# Recognition of a Chloroflexota nitroreductase by a helical minibinder

A tryptophan flanked by leucine, methionine and arginine marks the binding site on this nitroreductase from unclassified Chloroflexota. The site extends from that residue's helix to a second, largely nonpolar helix and to neighboring strands and loops. The structures and binding outcomes described here were all computed, and none was measured.

Target sequence, possibly one domain of the protein: MKDSPRFPFILWRAISRLNRWMLSRYGSKSKAANKVLVLTTIGRKSGQPRSTPLQYEEVEGVYYVASARGTKADWYRNLVACPKVNVQVGDKHFSAVANPITDSGQIADFLELRLMRHPRFMSAMLRLEGLPPRYSRIDLEKFAERLAVVALPQECN

Starting binder, 64 residues with three helices: PPTIAELLASMDFFLAYYRYAKKVVEEIREEYGSELAERVAEGIRRYLRSQVYKFFDGEDDDDE

This is the structural model for those sequences.
Amino acid sequence: MKDSPRFPFILWRAISRLNRWMLSRYGSKSKAANKVLVLTTIGRKSGQPRSTPLQYEEVEGVYYVASARGTKADWYRNLVACPKVNVQVGDKHFSAVANPITDSGQIADFLELRLMRHPRFMSAMLRLEGLPPRYSRIDLEKFAERLAVVALPQECN
Amino acid sequence: PPTIAELLASMDFFLAYYRYAKKVVEEIREEYGSELAERVAEGIRRYLRSQVYKFFDGEDDDDE
Repeated sequence: MKDSPRFPFILWRAISRLNRWMLSRYGSKSKAANKVLVLTTIGRKSGQPRSTPLQYEEVEGVYYVASARGTKADWYRNLVACPKVNVQVGDKHFSAVANPITDSGQIADFLELRLMRHPRFMSAMLRLEGLPPRYSRIDLEKFAERLAVVALPQECN
Repeated sequence: PPTIAELLASMDFFLAYYRYAKKVVEEIREEYGSELAERVAEGIRRYLRSQVYKFFDGEDDDDE
């Protein structure tokens, strides 16, 4: 690579340009424009509440969240140790007993649901995670082995 | 002020960043050629992943 000494400089300038553009265009927007679920888990060592904003899908009153780092995310490890969690989504606040979903077929089904609901975002995310543009269901299931999904059923009245 | 990680938690803002990044990479391809452009694209993807993970992996393990 003849331009190797220039690569870090050009990369830094590109990232800086992207970040300045993002901040100038969206930096005054409030976090309230983000539609996220706030999951509160109990820190498995401190016992202190820990709150994590997560993207979610809702199907028939059950909320689903996913970890892009699979079982390694701290919030996931916390809920495995203490499954009773609190959920805030919109005006709703409720307790749930978290139900981890580790079957790659079910996780791939969840990814397909997200693709149907958010095709442009989810396609970009899958490409970012390394899937080719024309992946098969088998490719998707293999990728799903690296993820974790958690069902958060809302308690009935 | 919000951090880049905080803004990228929005699906719409993430997609806007992603699309603009593709445009910037194509400008680099035109100016410097495909090999450097692909290295820059990979660097941007790694950066973007790190910002997304920073926001969603923010809880630390307790040592107690």

In each round a script applied one or more changes to the best design so far, called the reference. Changed residues always belong to the binder, and the partners they touched belong to the target.

1. F13N/F56M/E64D altered F13 in helix 2, which lay against target M22, Y26 and K29, F56 in helix 3, which rested on P53 and L54, and terminal E64, which grazed K45. The prediction was that this variant may well bind as tightly as the starting design, which remained the reference. N13 kept M22 and Y26, while M56 only brushed L54 and M125, suggesting that neither ring was indispensable in this setting.

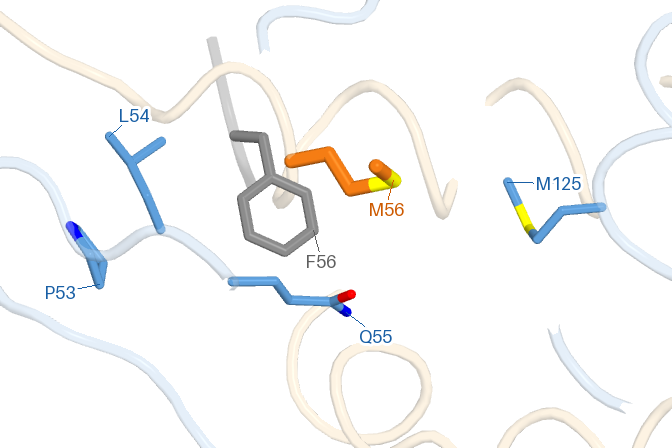
F56M beside target P53, L54, Q55 and M125, with the old side chain gray, the new one orange and target residues blue. Only one of the repeated predictions is pictured each time, with dashes for its possible hydrogen bonds; only those that persist from model to model count as bonds in the text.

2. M11E put an acid at the start of helix 2, where methionine had touched target Q55, H118 and F121. Predicted affinity stood about level with that of the reference, and the change was not kept. E11 still met H118 and F121 and hydrogen-bonded to the histidine, perhaps offsetting a lost backbone bond from binder A9 to target Q55.

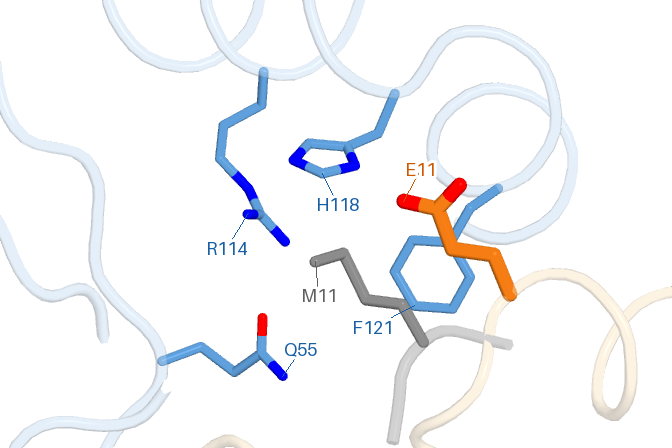
M11E among target Q55, R114, H118 and F121.

3. M11Q/Y53F/D60P replaced the same methionine, along with Y53 in helix 3, which touched target A68 and hydrogen-bonded to E129, and tail residue D60, whose backbone bonded to D74. Computed affinity roughly matched that of the reference, which stayed in place. Q11 retained F121 and hydrogen-bonded to H118 and N34. F53 lost the E129 bond, and binder D61 took over the link to D74, so gains and losses may have balanced.

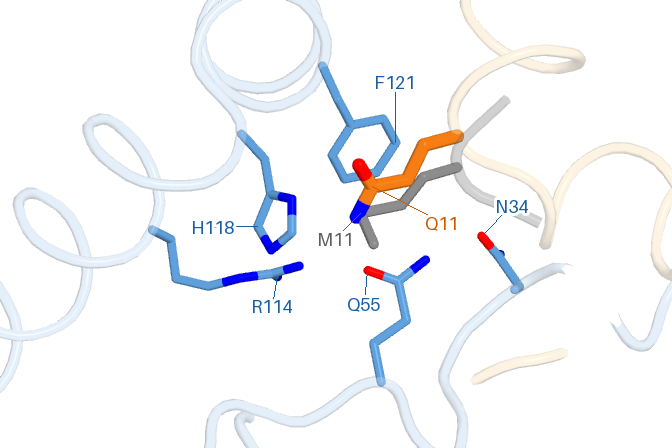
M11Q with target N34, Q55, H118 and F121.

4. M11P/F13D/Y20K changed three helix 2 residues: M11 by target H118 and F121, F13 by M22 and Y26, and Y20, which covered L18 and W21 and hydrogen-bonded to R17. Modelled binding moved downward from the reference. P11 had no lasting contact, D13 gave up Y26 and K29 while forming a salt bridge to R25, and K20 brought its positive charge near R17. Any of these could have contributed.

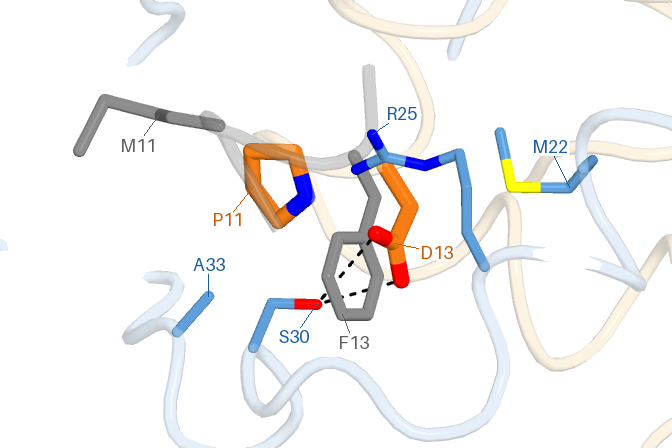
F13D and M11P near target M22, R25, S30 and A33, with the old binder overlaid on the new pose.

5. A16L/E27Q/D62A enlarged A16, tucked against target W21 and Y26, and neutralized two acids: E27 in helix 2, paired with R17, and D62 in the tail, bonded to R50 and S46. By prediction, this variant may well bind far less tightly than the reference. It could not be placed reliably on the target. Crowding at position 16 and the removal of salt bridges were both plausible causes.

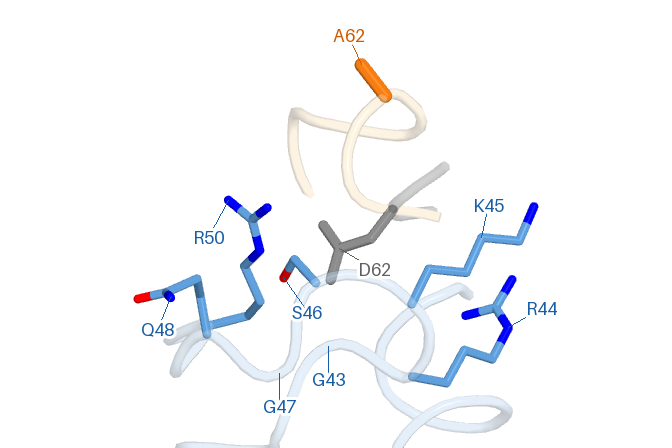
D62A near target K45, S46 and R50, with the variant overlaid on the earlier design's pose.

6. S10N/L48F/F55G affected loop residue S10, hydrogen-bonded to target N34, and helix 3 residues L48 and F55, which rested on L128 and P53 respectively. Predicted affinity stood above that of the reference, and all three changes were carried forward. N10 lay against N34, F48 stayed on L128, and G55 made no stable contact, while binder F56 reached target M125 and binder V24 reached A14. Improved nonpolar packing was a possible reason, though no single change could be credited.

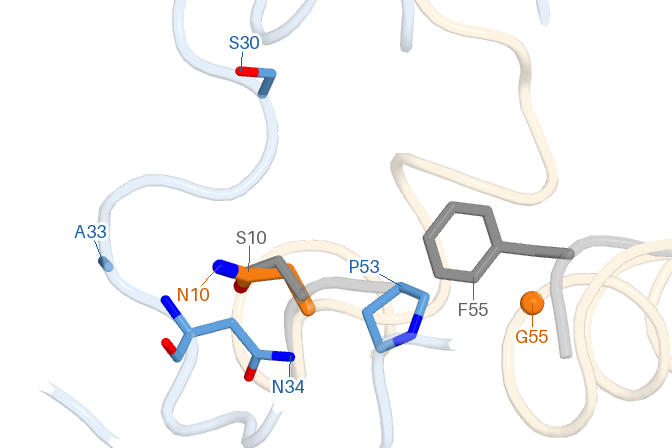
S10N and F55G with target S30, A33, N34 and P53.

7. M11P alone replaced a methionine that now touched target H118 and F121 and bonded through its backbone to N34. Computed affinity decreased relative to the new reference. P11 kept only F121, and binder A9 also lost its bond to N34. Proline has no amide hydrogen and little reach, which probably explained why it fared worse than glutamate or glutamine had.

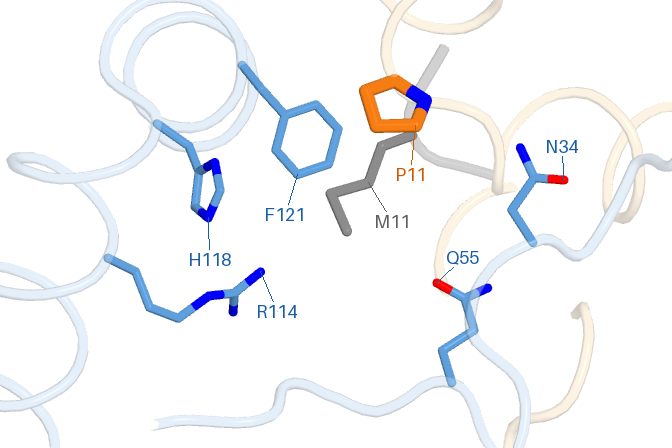
M11P beside target N34, H118 and F121.

8. L36M/V52S/F56I ran along helix 3, where L36 met target F7 and I10, V52 met M125, and F56 met Q55, F121 and M125. Modelled binding moved sharply downward. M36 kept its partners, but S52 lost contact, I56 only skimmed T52, L54 and W75, and binder Y17 lost its bond to target N19. Uncovering the nonpolar M125 and F121 may have been the main cost.

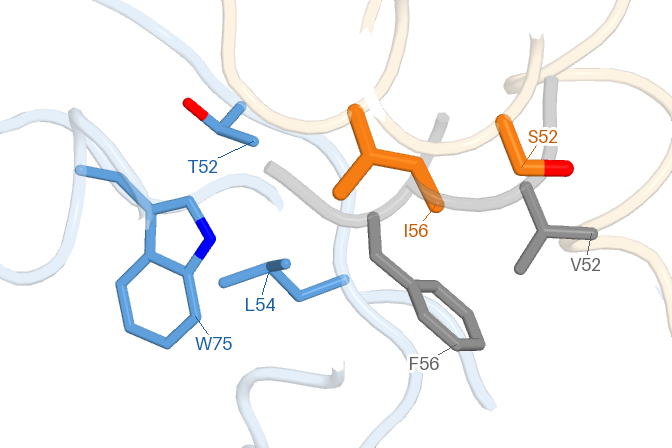
F56I and V52S with target T52, L54 and W75, the old binder overlaid on the new pose.

9. D57F replaced a helix 3 aspartate that hydrogen-bonded to the backbone of target A68 and R69 and touched A73. Taken alone, the prediction suggested, this change may well leave binding weaker than that of the reference. F57 touched only A68, apparently too little packing to repay the lost hydrogen bonds.

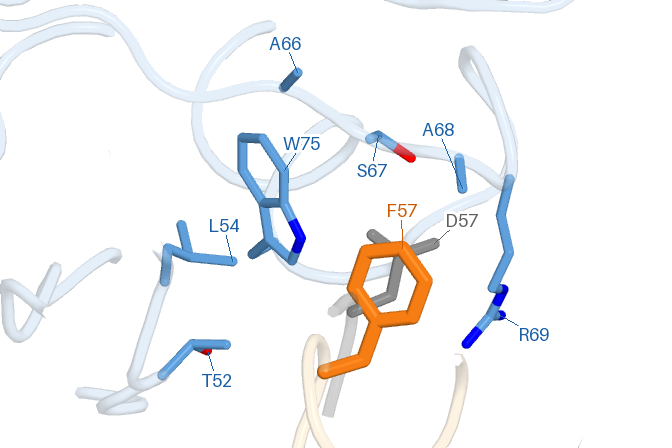
D57F near target A66, S67, A68, R69 and W75.

10. M11S/Y18L/Y20W altered helix 2 at M11, on target H118 and F121, at Y18, on A124, and at Y20, on R17, L18 and W21. Predicted affinity stood far below that of the reference. S11 kept only F121, binder L18 scarcely reached A124, and W20 retained its packing without the bond to R17. Several losses along one helix probably added up.

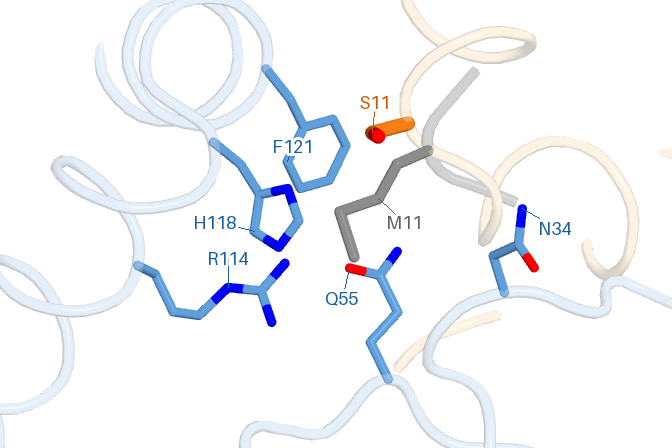
M11S beside target N34, H118 and F121.

11. L7K/A9T/Y17V changed helix 1 residues L7, against target M22, L23, Y26 and S30, and A9, backbone-bonded to N34 and Q55. It also shortened Y17 in helix 2, which covered L18 and M22 and bonded to N19. Computed affinity decreased greatly, and no dependable binding arrangement emerged. A charge at position 7 and a smaller residue at 17 may both have disrupted the nonpolar cluster around target M22.

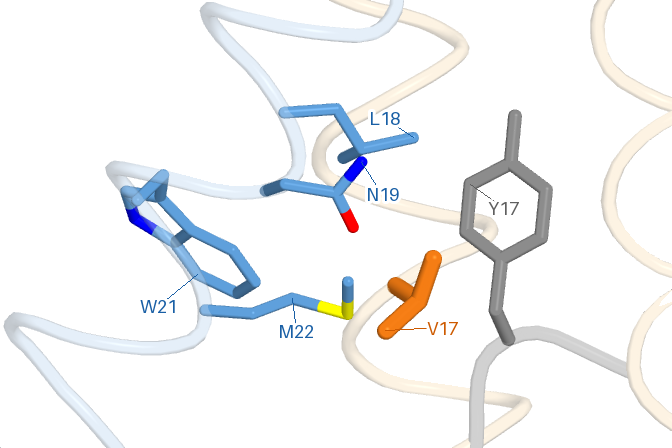
Y17V with target L18, N19, W21 and M22.

12. F13L/F14L/D60I removed two helix 2 rings, F13 on target M22, Y26, K29 and S30, and F14 on F121, A124, M125 and L128. It also replaced D60, by now paired with R69. Modelled binding moved far downward, and the binder's position became uncertain. Since a variant lacking F13 had been tolerated in round 1, suspicion fell more on F14, though its change was not isolated.

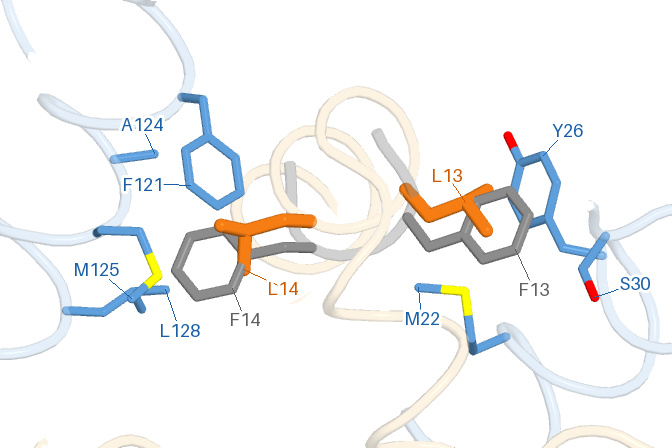
F13L and F14L among target M22, Y26, F121, M125 and L128.

13. M11P/F13D/D57F combined changes at M11, beside target H118 and F121, at F13, beside M22 and Y26, and at D57, bonded to the backbone of A68 and R69. As computed, the variant may well bind much less tightly than the reference. No trustworthy structure of the complex resulted. M11P and D57F had each lowered predicted binding alone, and their costs may have compounded.

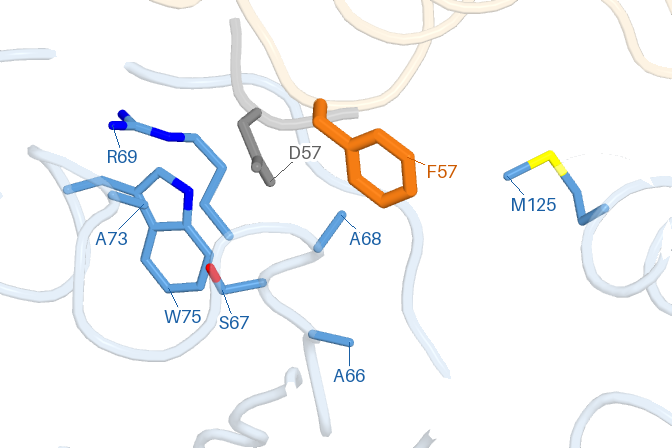
D57F with target A66, A68, R69, W75 and M125.

14. L15R replaced a helix 2 leucine lying against target R120 and F121. Predicted affinity stood far below that of the reference. The variant found no well-defined placement, so its contacts were unknown. Arginine probably spoiled the packing on F121 and added positive charge where binder R19 already sat close to target R120.

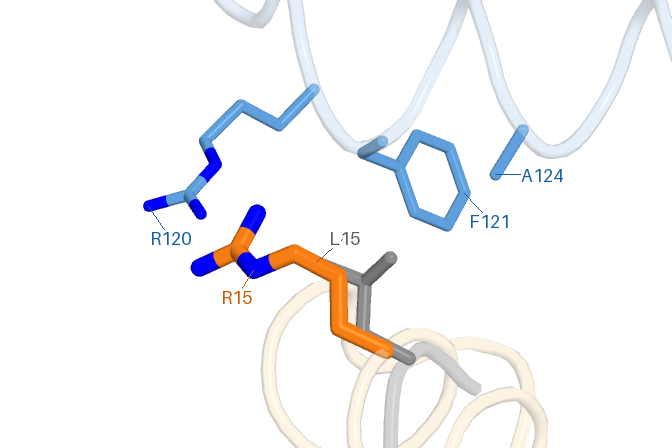
L15R beside target R120, F121 and A124.

15. Y20K/F56I/D57F changed Y20, on target R17, L18 and W21, F56, on Q55, F121 and M125, and D57, bonded to A68 and R69. Computed affinity increased, and this variant became the reference. K20 kept L18 and W21, and I56 made a backbone-to-backbone hydrogen bond with Q55. F57 nestled against A66, A68 and M125, its backbone bonding to W75. Each change had earlier appeared in a losing variant, so the neighbors at 56 and 57 may have needed each other to fit.

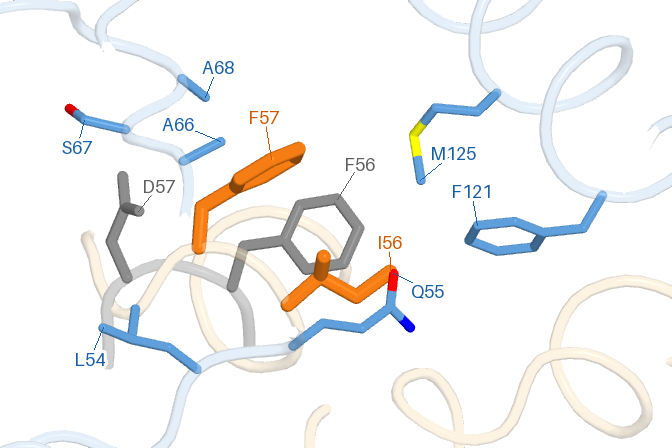
D57F and F56I among target Q55, A66, A68, F121 and M125.

16. E6A/K20Q/D61L removed three charges. K20 lay on target L18 and W21, whereas E6 in helix 1 and D61 in the tail had no lasting partners. Modelled binding moved steeply downward from the new reference. Q20 kept the same neighbors, and A6 and L61 stayed free. Binder F57 lost target A66, but the contacts did not explain so large a fall.

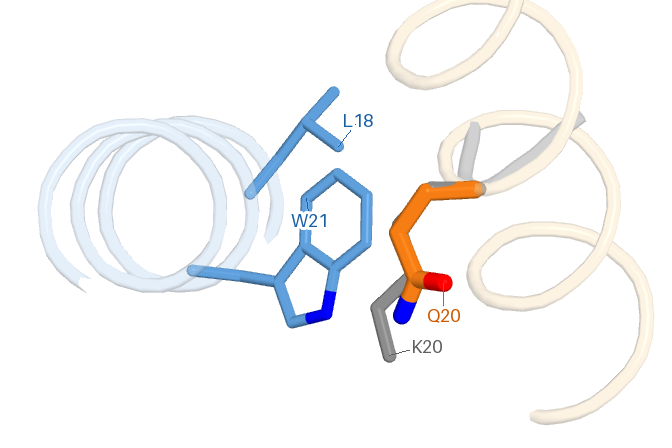
K20Q against target L18 and W21.

17. I4N/K20L/D61Q replaced I4 in helix 1, seated on target N19, M22 and L23, together with K20 on L18 and W21 and the unengaged D61. The prediction was that this variant may well bind far more weakly than the reference. Its position on the target was unresolved. A polar asparagine facing M22 and L23 was a likely liability, although the other changes could not be excluded.

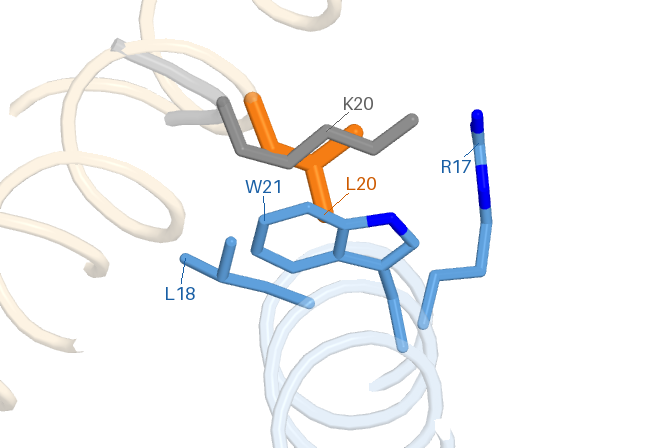
K20L near target R17, L18 and W21, with the variant overlaid on the earlier design's pose.

18. Y53R replaced a helix 3 tyrosine that touched target A68 and R69 and hydrogen-bonded to E129. Predicted affinity stood above that of the reference, and the change was kept. R53 retained A68 and formed a salt bridge with E129, which lost its bridge to binder R49. Arginine probably suited the spot by offering both a chain for packing and a well-placed positive charge.

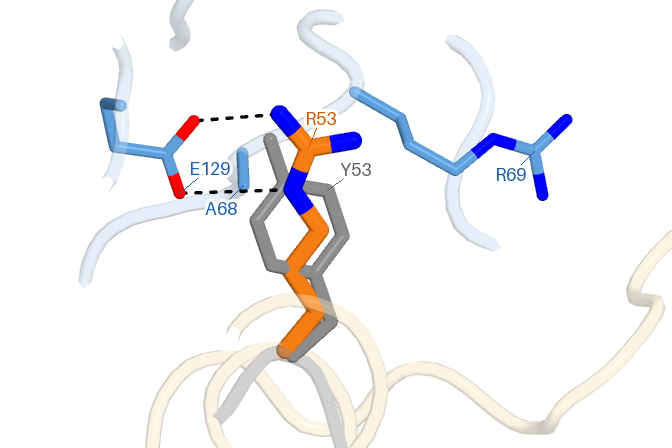
Y53R with target A68, R69 and E129.

The best design was that of round 18, carrying S10N/Y20K/L48F/Y53R/F55G/F56I/D57F. It was predicted to bind far better than the start, with a confidently modelled interface.

Final sequence: PPTIAELLANMDFFLAYYRKAKKVVEEIREEYGSELAERVAEGIRRYFRSQVRKGIFGEDDDDE

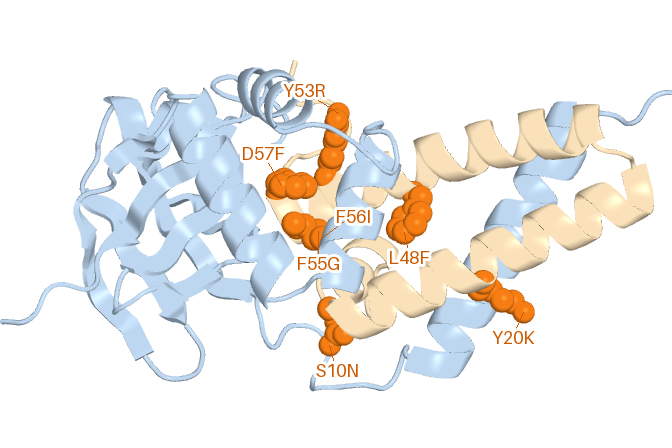
The whole final complex, with the target pale blue, the binder pale orange and side chains that differ from the start as orange spheres.

The predictions favored a binder that covered both nonpolar helical faces of the target. Binder I4, L7, F13 and Y17 surrounded target M22, while binder Y17 and Y47 hydrogen-bonded to N19. Binder F14, L15, F48 and V52 supplied hydrophobic side chains to the face bearing target F121, M125 and L128. Position 11 accepted methionine, glutamate or glutamine, all long enough to reach target H118. On helix 3, the predictions favored arginine at 53, opposite target E129, and isoleucine at 56 with phenylalanine at 57 against the target's strands, a pair that arrived together with lysine at 20, beside target W21.

They disfavored proline at 11, arginine at 15, and phenylalanine at 57 without its companion changes. On the weaker evidence of combined changes, they also argued against polar residues at 4, 7 and 52, smaller side chains at 14 and 17, and added bulk at 16.